# Designing a nanobody against a bacterial nucleotidyl transferase domain

The target is a bacterial polymerase nucleotidyl transferase domain-containing protein.

Target sequence: MKYIPIITKILKDYGVKEAAVFGSVARGEAKVGSDLDLLVTIPVGMGYLQYGGMKIELEEKLGVKVDLTEKNHIKPLLRSYIMQDLVHLSL

Starting nanobody, numbered sequentially rather than by an antibody scheme: DVQLVESGGGLVQPGGSLRLSCAASESIFKDSAMAWYRQGPGEQRELVAVITSSGTPLYADSVKGRFTISRDNAKNMVYLLMSNLRPEDTAVYYCNRNEQKPWGQGTQVTVSS

Structure prediction before any mutation:
Amino acid sequence: MKYIPIITKILKDYGVKEAAVFGSVARGEAKVGSDLDLLVTIPVGMGYLQYGGMKIELEEKLGVKVDLTEKNHIKPLLRSYIMQDLVHLSL
Amino acid sequence: DVQLVESGGGLVQPGGSLRLSCAASESIFKDSAMAWYRQGPGEQRELVAVITSSGTPLYADSVKGRFTISRDNAKNMVYLLMSNLRPEDTAVYYCNRNEQKPWGQGTQVTVSS
């Protein structure tokens, strides 16, 4: 995945310490225009505005829609889908 | 370290306008989102506006429609145009990149009749 350095820089700038890619990008099945699915642990003290800014910054730098999933708010029905394909980021 | 200097604050009447400026080192500024924060008397510092590296603004609900964040990447400047100011906007205003230390000295905005 060619965007990992860009993703990593942005997440570090926002103080994210733990994150992974999942979904079609993690499985190597992504096509042009595919969403980027990220699992993130939200830093203590990050508010909604900063979270929204992080999402937009990712989308603008990568040119794709970004879906952020907070690790502690994974819906039970989706847990195994998310967890089976994680590509952990070095943060 | 990025050096951040805020300016443009002052005393204004309710309904008035001010433009705040933030000067930053050029090496980091153009690639990063930047933000304005404020801290009122006895309050925690709160984020009021964000601007992405490409210029997309986001605003806290309390200032949406009254404040405009902008940036001039060639000059390494971020601005906050504040219109229709209210007494509750009284605070020290800071610019920053994602709450990274050190903070600048800030610039005082006082809205008083």

All structures and binding effects described here are predicted by computation, not measured in a laboratory.

## Design 1: T56A + E99I

The starting nanobody is the first incumbent, the best design so far. It has no reliable pose, so neither its T56 in CDR2 nor its E99 in CDR3 has known contacts. With T56A + E99I, the design ranks lower. Its placement is also uncertain, so no contacts explain the decline.

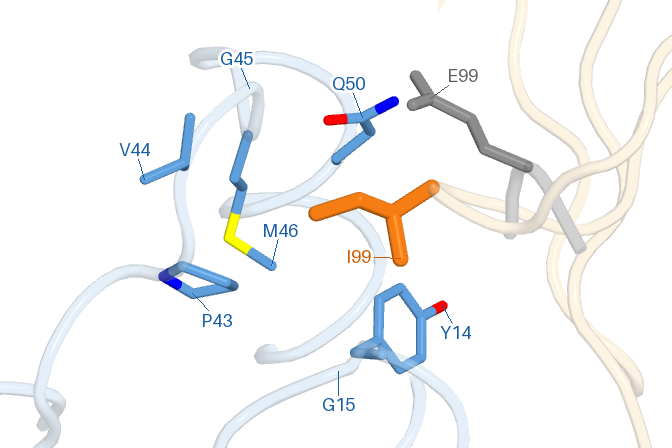
Binder replacement E99I with target residues including Y14, M46 and Q50, showing the old side chain in gray, the new in orange and the target in blue. Only one of the repeated predictions is pictured each time, with dashes for its possible hydrogen bonds; only those that persist from model to model count as bonds in the text.

## Design 2: S32V + V50I

Binder S32 in CDR1 and V50 in CDR2 likewise have no assignable partners. Replacing both raises predicted affinity sharply, and this design becomes the incumbent.

A credible pose now emerges. Binder I50 packs against L49 and Q50 on a target helix, while V32 grazes target K9 and D13. Isoleucine's extra carbon may improve the nonpolar fit, but either replacement could be responsible.

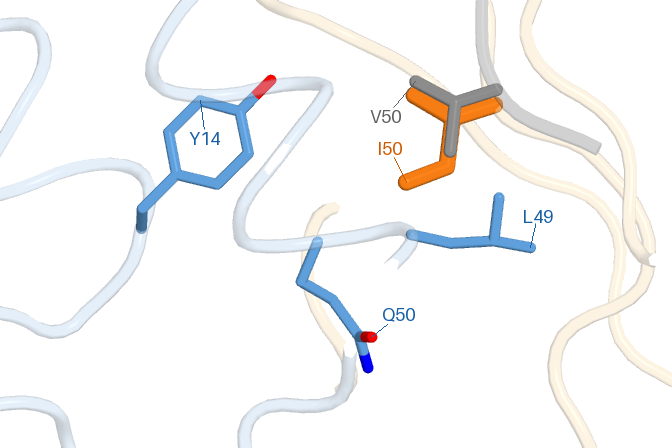
Binder V50I with target Y14, L49 and Q50.

## Design 3: T56N + Y59F

In CDR2, T56 packs on target I56 and hydrogen-bonds to target E60, while Y59 only brushes target L49. The pair of replacements ranks far lower and has no dependable pose. Threonine offers both a methyl for packing and a hydroxyl for bonding, a combination asparagine may fail to reproduce, although Y59F could also contribute.

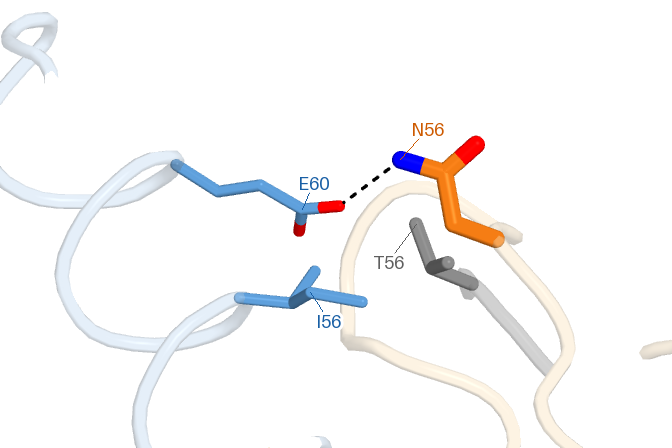
Binder T56N with target I56 and E60.

## Design 4: T52A + N98S

Binder T52 in CDR2 also packs on target I56 and bonds to E60. N98 in CDR3 hydrogen-bonds to the backbone of target D13 and Y14 and rests against Y14. This design is a much poorer predicted binder, with no clear placement. Alanine has no hydroxyl and serine is shorter than asparagine, so polar anchors may be lost in both loops.

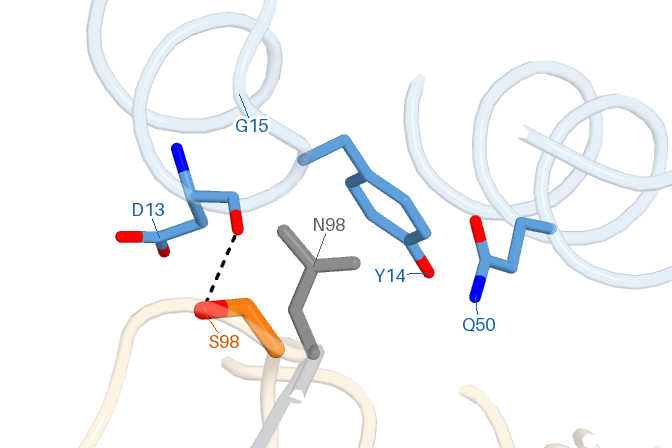
Binder N98S with target D13, Y14, G15 and Q50.

## Design 5: I50L + L58F

Binder I50 contacts target L49 and Q50, and L58 in CDR2 lies against target L49, G52, G53 and I56. Predicted affinity falls steeply, and the pose becomes unreliable. Both positions remain hydrophobic, which suggests that shape matters in at least one of them.

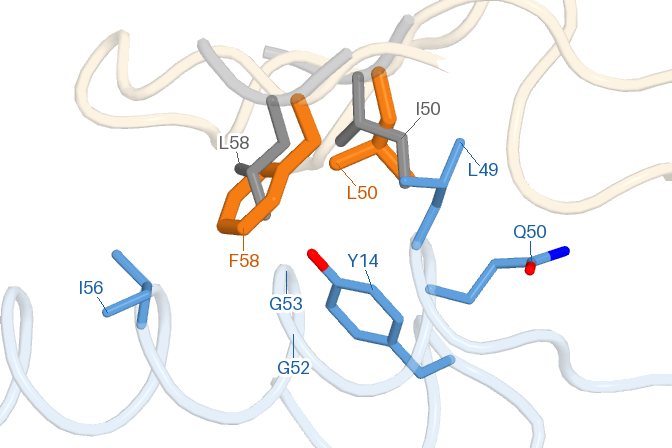
Binder I50L + L58F with target Y14, L49, Q50, G52, G53 and I56.

## Design 6: S53F + L58H

Binder S53 in CDR2 hydrogen-bonds to target E57 and K61, with a further bond from its backbone to E57. L58 covers the glycine-containing helical patch. The design ranks far lower and cannot be placed with confidence. Phenylalanine cannot supply serine's side-chain bonds, and histidine puts a polar ring on a nonpolar surface; either could be costly.

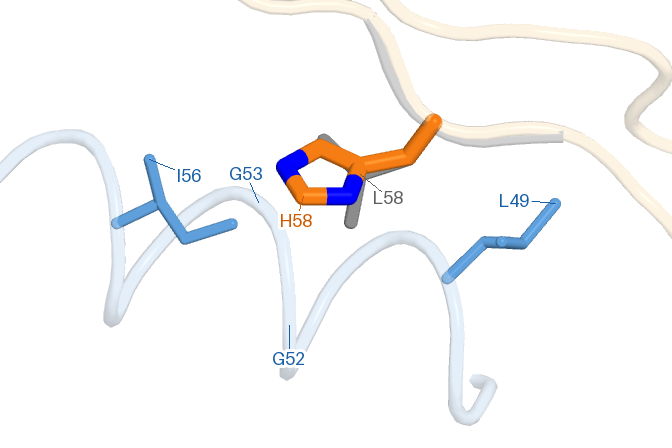
Binder L58H, overlaid on the incumbent's pose, with target L49, G52, G53 and I56.

## Design 7: T52S + L58F

Binder T52 and L58 both touch target I56, and T52 also bonds to E60. The result is a far poorer predicted binder without a trustworthy pose. Serine retains the hydroxyl but lacks the methyl, though its effect cannot be separated from that of L58F.

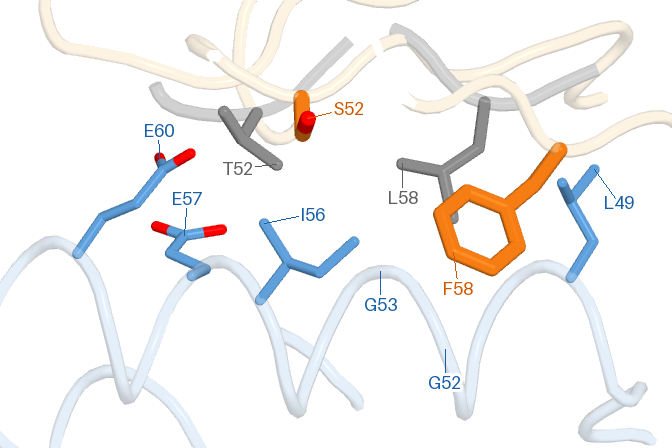
Binder T52S + L58F with target L49, G52, G53, I56, E57 and E60.

## Design 8: D31Y + L58S

D31 in CDR1 makes only glancing contact with target K9, whereas binder L58 packs along the helix from target L49 to I56. Predicted affinity drops greatly, and no pose is convincing. Serine probably leaves that patch poorly covered, but D31Y may share the cost.

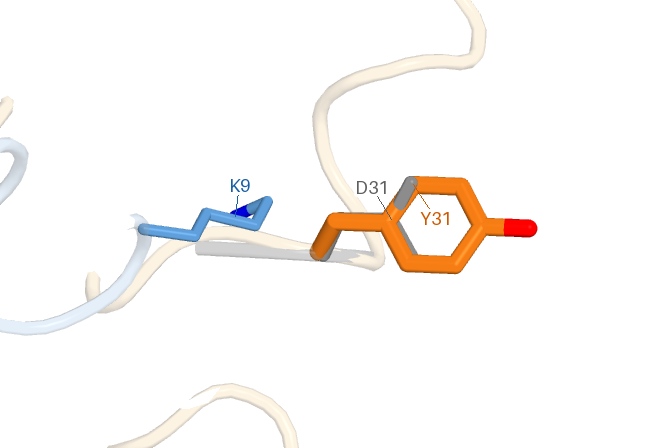
Binder D31Y, overlaid on the incumbent's pose, with target K9.

## Design 9: V32Y + K101L

Binder V32 just reaches target K9 and D13, and K101 in CDR3 has no persistent target contact. This design ranks higher and becomes the incumbent.

Y32 now packs against both K9 and D13, while L101 still has no steady partner. Binder N98 gains a hydrogen bond to D13 but loses its bond to the Y14 backbone, and binder E99 loses one to target Q50. The tyrosine's greater reach is a plausible source of the gain, although neither replacement is tested alone.

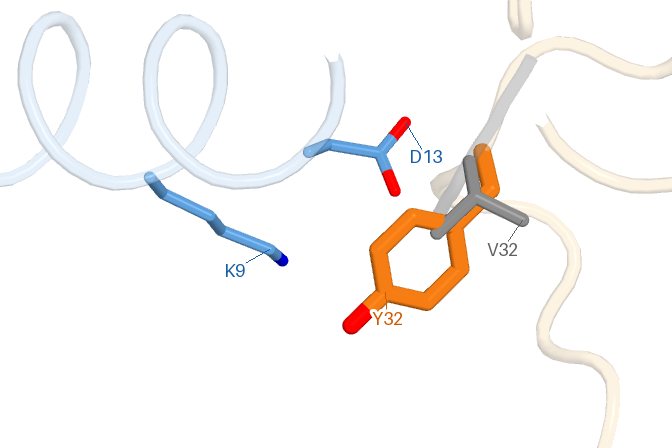
Binder V32Y with target K9 and D13.

## Design 10: L58Q + Y59F

Binder L58 covers target L49, G52, G53 and I56, with Y59 at the edge of L49. Replacing them gives a much poorer predicted binder.

Q58 hydrogen-bonds to the L49 backbone and keeps some packing, but loses target G53. F59 skims L49 as tyrosine does. Binder R97 gains packing on target D13, while binder I50 loses target Q50. The new hydrogen bond apparently does not make up for disturbed nonpolar packing.

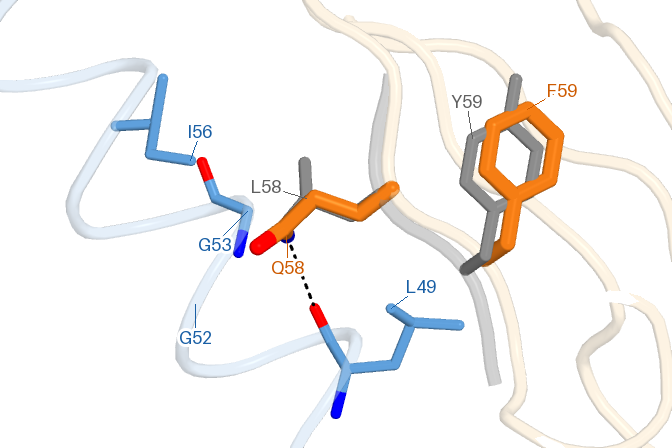
Binder L58Q + Y59F with target L49, G52, G53 and I56.

## Design 11: Q100R

Q100 in CDR3 touches target D13 only lightly. With arginine here, predicted affinity rises, and the design becomes the incumbent. R100 packs against D13. Its length probably improves the contact, and its positive charge may suit the acidic partner, although no salt bridge is seen from this position.

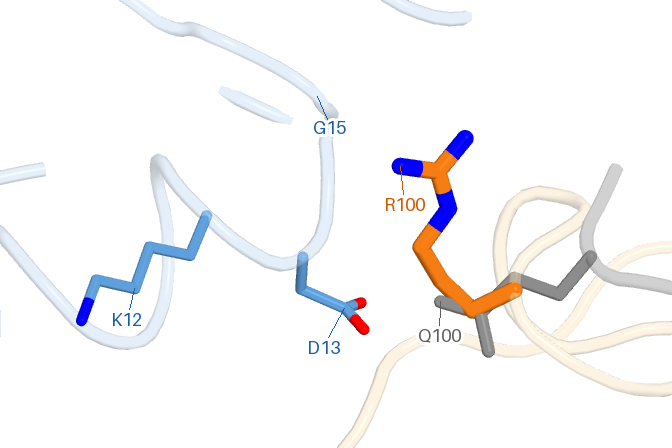
Binder Q100R with target K12, D13 and G15.

## Design 12: L58F

Binder L58, which spans target L49, G52, G53 and I56, is now replaced alone. The design ranks far lower. F58 retains the glycines and I56 but loses L49. Glycines leave a shallow hollow on a helix, and branched leucine seems to fit it better than a flat ring. This replacement could therefore account for much of the loss in designs 5 and 7.

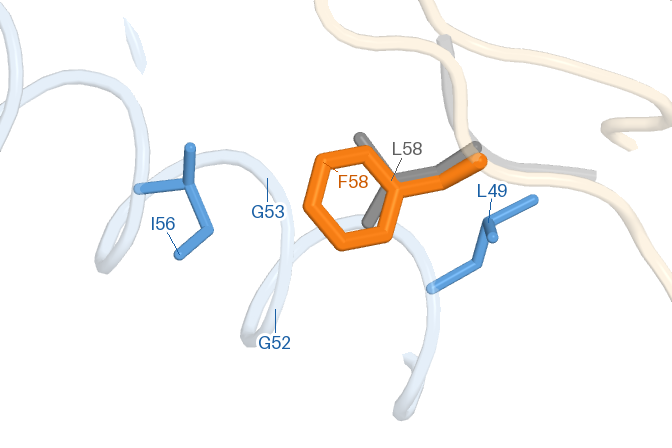
Binder L58F with target L49, G52, G53 and I56.

## Design 13: Y32G + R100N

Binder Y32 packs on target K9 and D13, and R100 on D13. Predicted affinity falls a long way.

G32 hardly reaches D13, and N100 has no lasting contact. Binder N98 loses a hydrogen bond to D13 and its packing on target Y14, while binder R97 sits close to the like charge of K9. Shortening both side chains appears to unsettle the whole network on this helix.

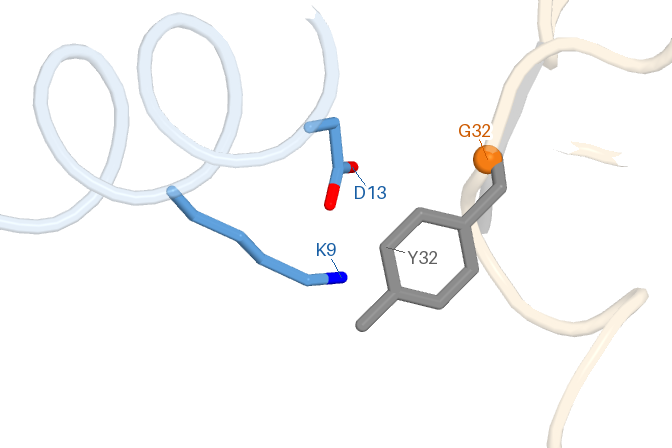
Binder Y32G with target K9 and D13.

## Design 14: N98L

Binder N98 hydrogen-bonds to the side chain and backbone of target D13 and packs on Y14. The leucine variant is a poorer predicted binder.

L98 keeps the Y14 packing but neither bond, and binder R97 loses its salt bridge to D13. The binder gains a D31 backbone bond to target K9 and A33 packing on Y14, evidently too little to compensate. The similar size of the two residues suggests that the amide is what matters.

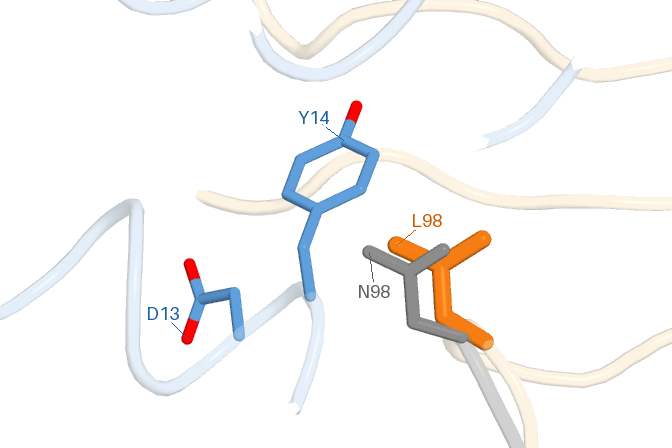
Binder N98L with target D13 and Y14.

## Design 15: S53M + L58F

Binder S53 bonds to target E57 and K61, while L58 occupies the patch between target L49 and I56. This design ranks lower and adopts a different pose.

M53 packs on target D13 and Y14, its backbone bonding to Y14 and E57, and F58 contacts only I56. The decline is smaller than with L58F alone, perhaps because the new arrangement offers some compensation. That says little about methionine in the incumbent's pose.

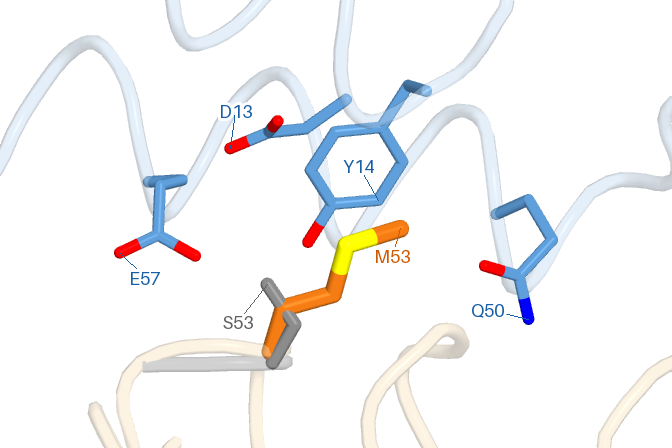
Binder S53M with target D13, Y14, Q50 and E57, with the incumbent laid onto the variant's pose.

## Design 16: R97Y + R100F

In CDR3, R97 forms a salt bridge with target D13, and R100 packs against the same residue. Predicted affinity falls sharply, leaving no well-defined pose. Removing both positive charges probably deprives D13 of complementary partners, though the individual contributions are unknown.

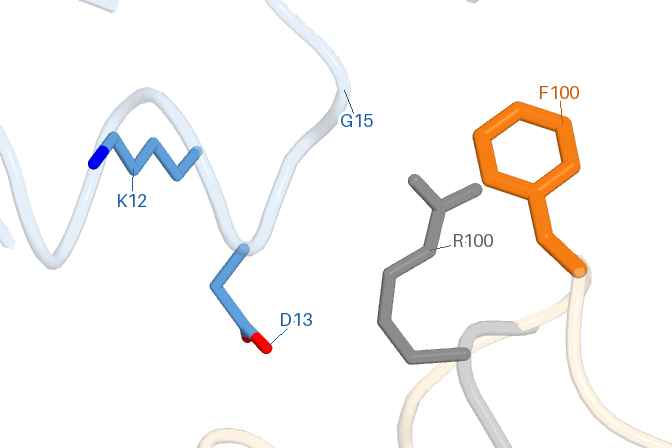
Binder R100F, overlaid on the incumbent's pose, with target K12, D13 and G15.

## Design 17: L58N

Binder L58 rests on target L49, G52, G53 and I56. With asparagine in its place, the design ranks lower. N58 keeps only L49. Binder I50 trades target Q50 for Y14, and binder T52 gains packing on target E57. The polar amide seems a poor cover for this patch, even as its neighbors adjust.

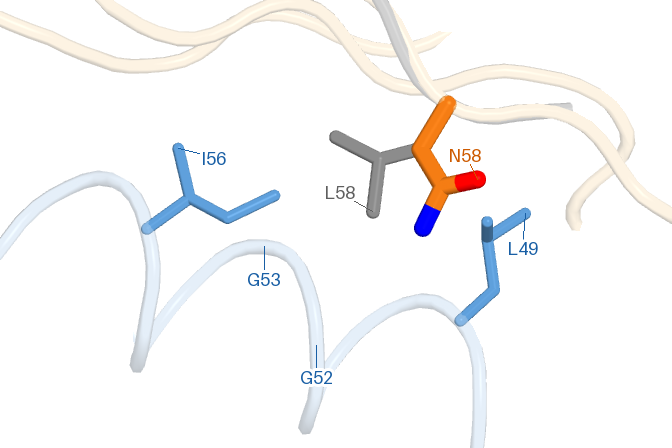
Binder L58N with target L49, G52, G53 and I56.

## What the target wants from a binder

The best design is design 11, which carries S32Y + V50I + Q100R + K101L. It ranks far higher than the starting nanobody, and its interface is predicted with moderate confidence.

Final sequence: DVQLVESGGGLVQPGGSLRLSCAASESIFKDYAMAWYRQGPGEQRELVAIITSSGTPLYADSVKGRFTISRDNAKNMVYLLMSNLRPEDTAVYYCNRNERLPWGQGTQVTVSS

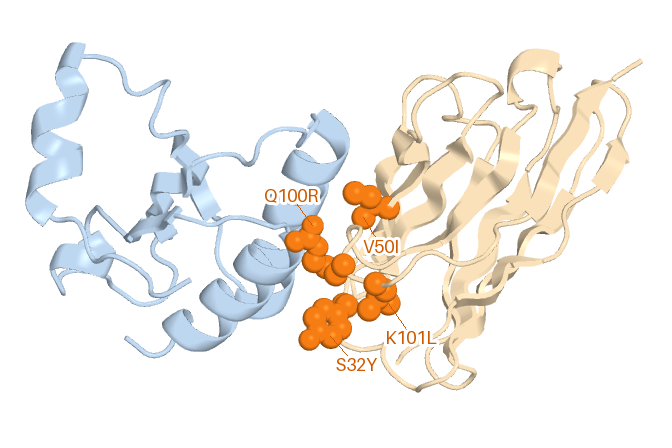
The final complex, with the target in pale blue, the binder in pale orange and side chains that differ from the start as orange spheres.

The predictions favor aliphatic side chains against the target helix bearing L49, G52, G53 and I56. Binder I50 and framework L47 meet target L49 and Q50, while L58 covers the glycines. Every design that replaces L58 ranks lower, and both phenylalanine and asparagine do so on their own.

Farther along that helix, the modelled interface uses small hydroxyl-bearing residues. Binder T52 and T56 pack on target I56 and bond to E60, and S53 bonds to target E57 and K61. These positions are changed only in pairs with others, so the evidence for each is weaker.

Around target D13, the predictions favor reach, hydrogen bonding and positive charge: binder Y32 for packing, R97 for the salt bridge, N98 for its amide and R100 for added contact. They argue against shortening Y32 and R100 together, making position 98 nonpolar, exchanging both arginines for aromatic residues, or putting a ring or polar group at position 58.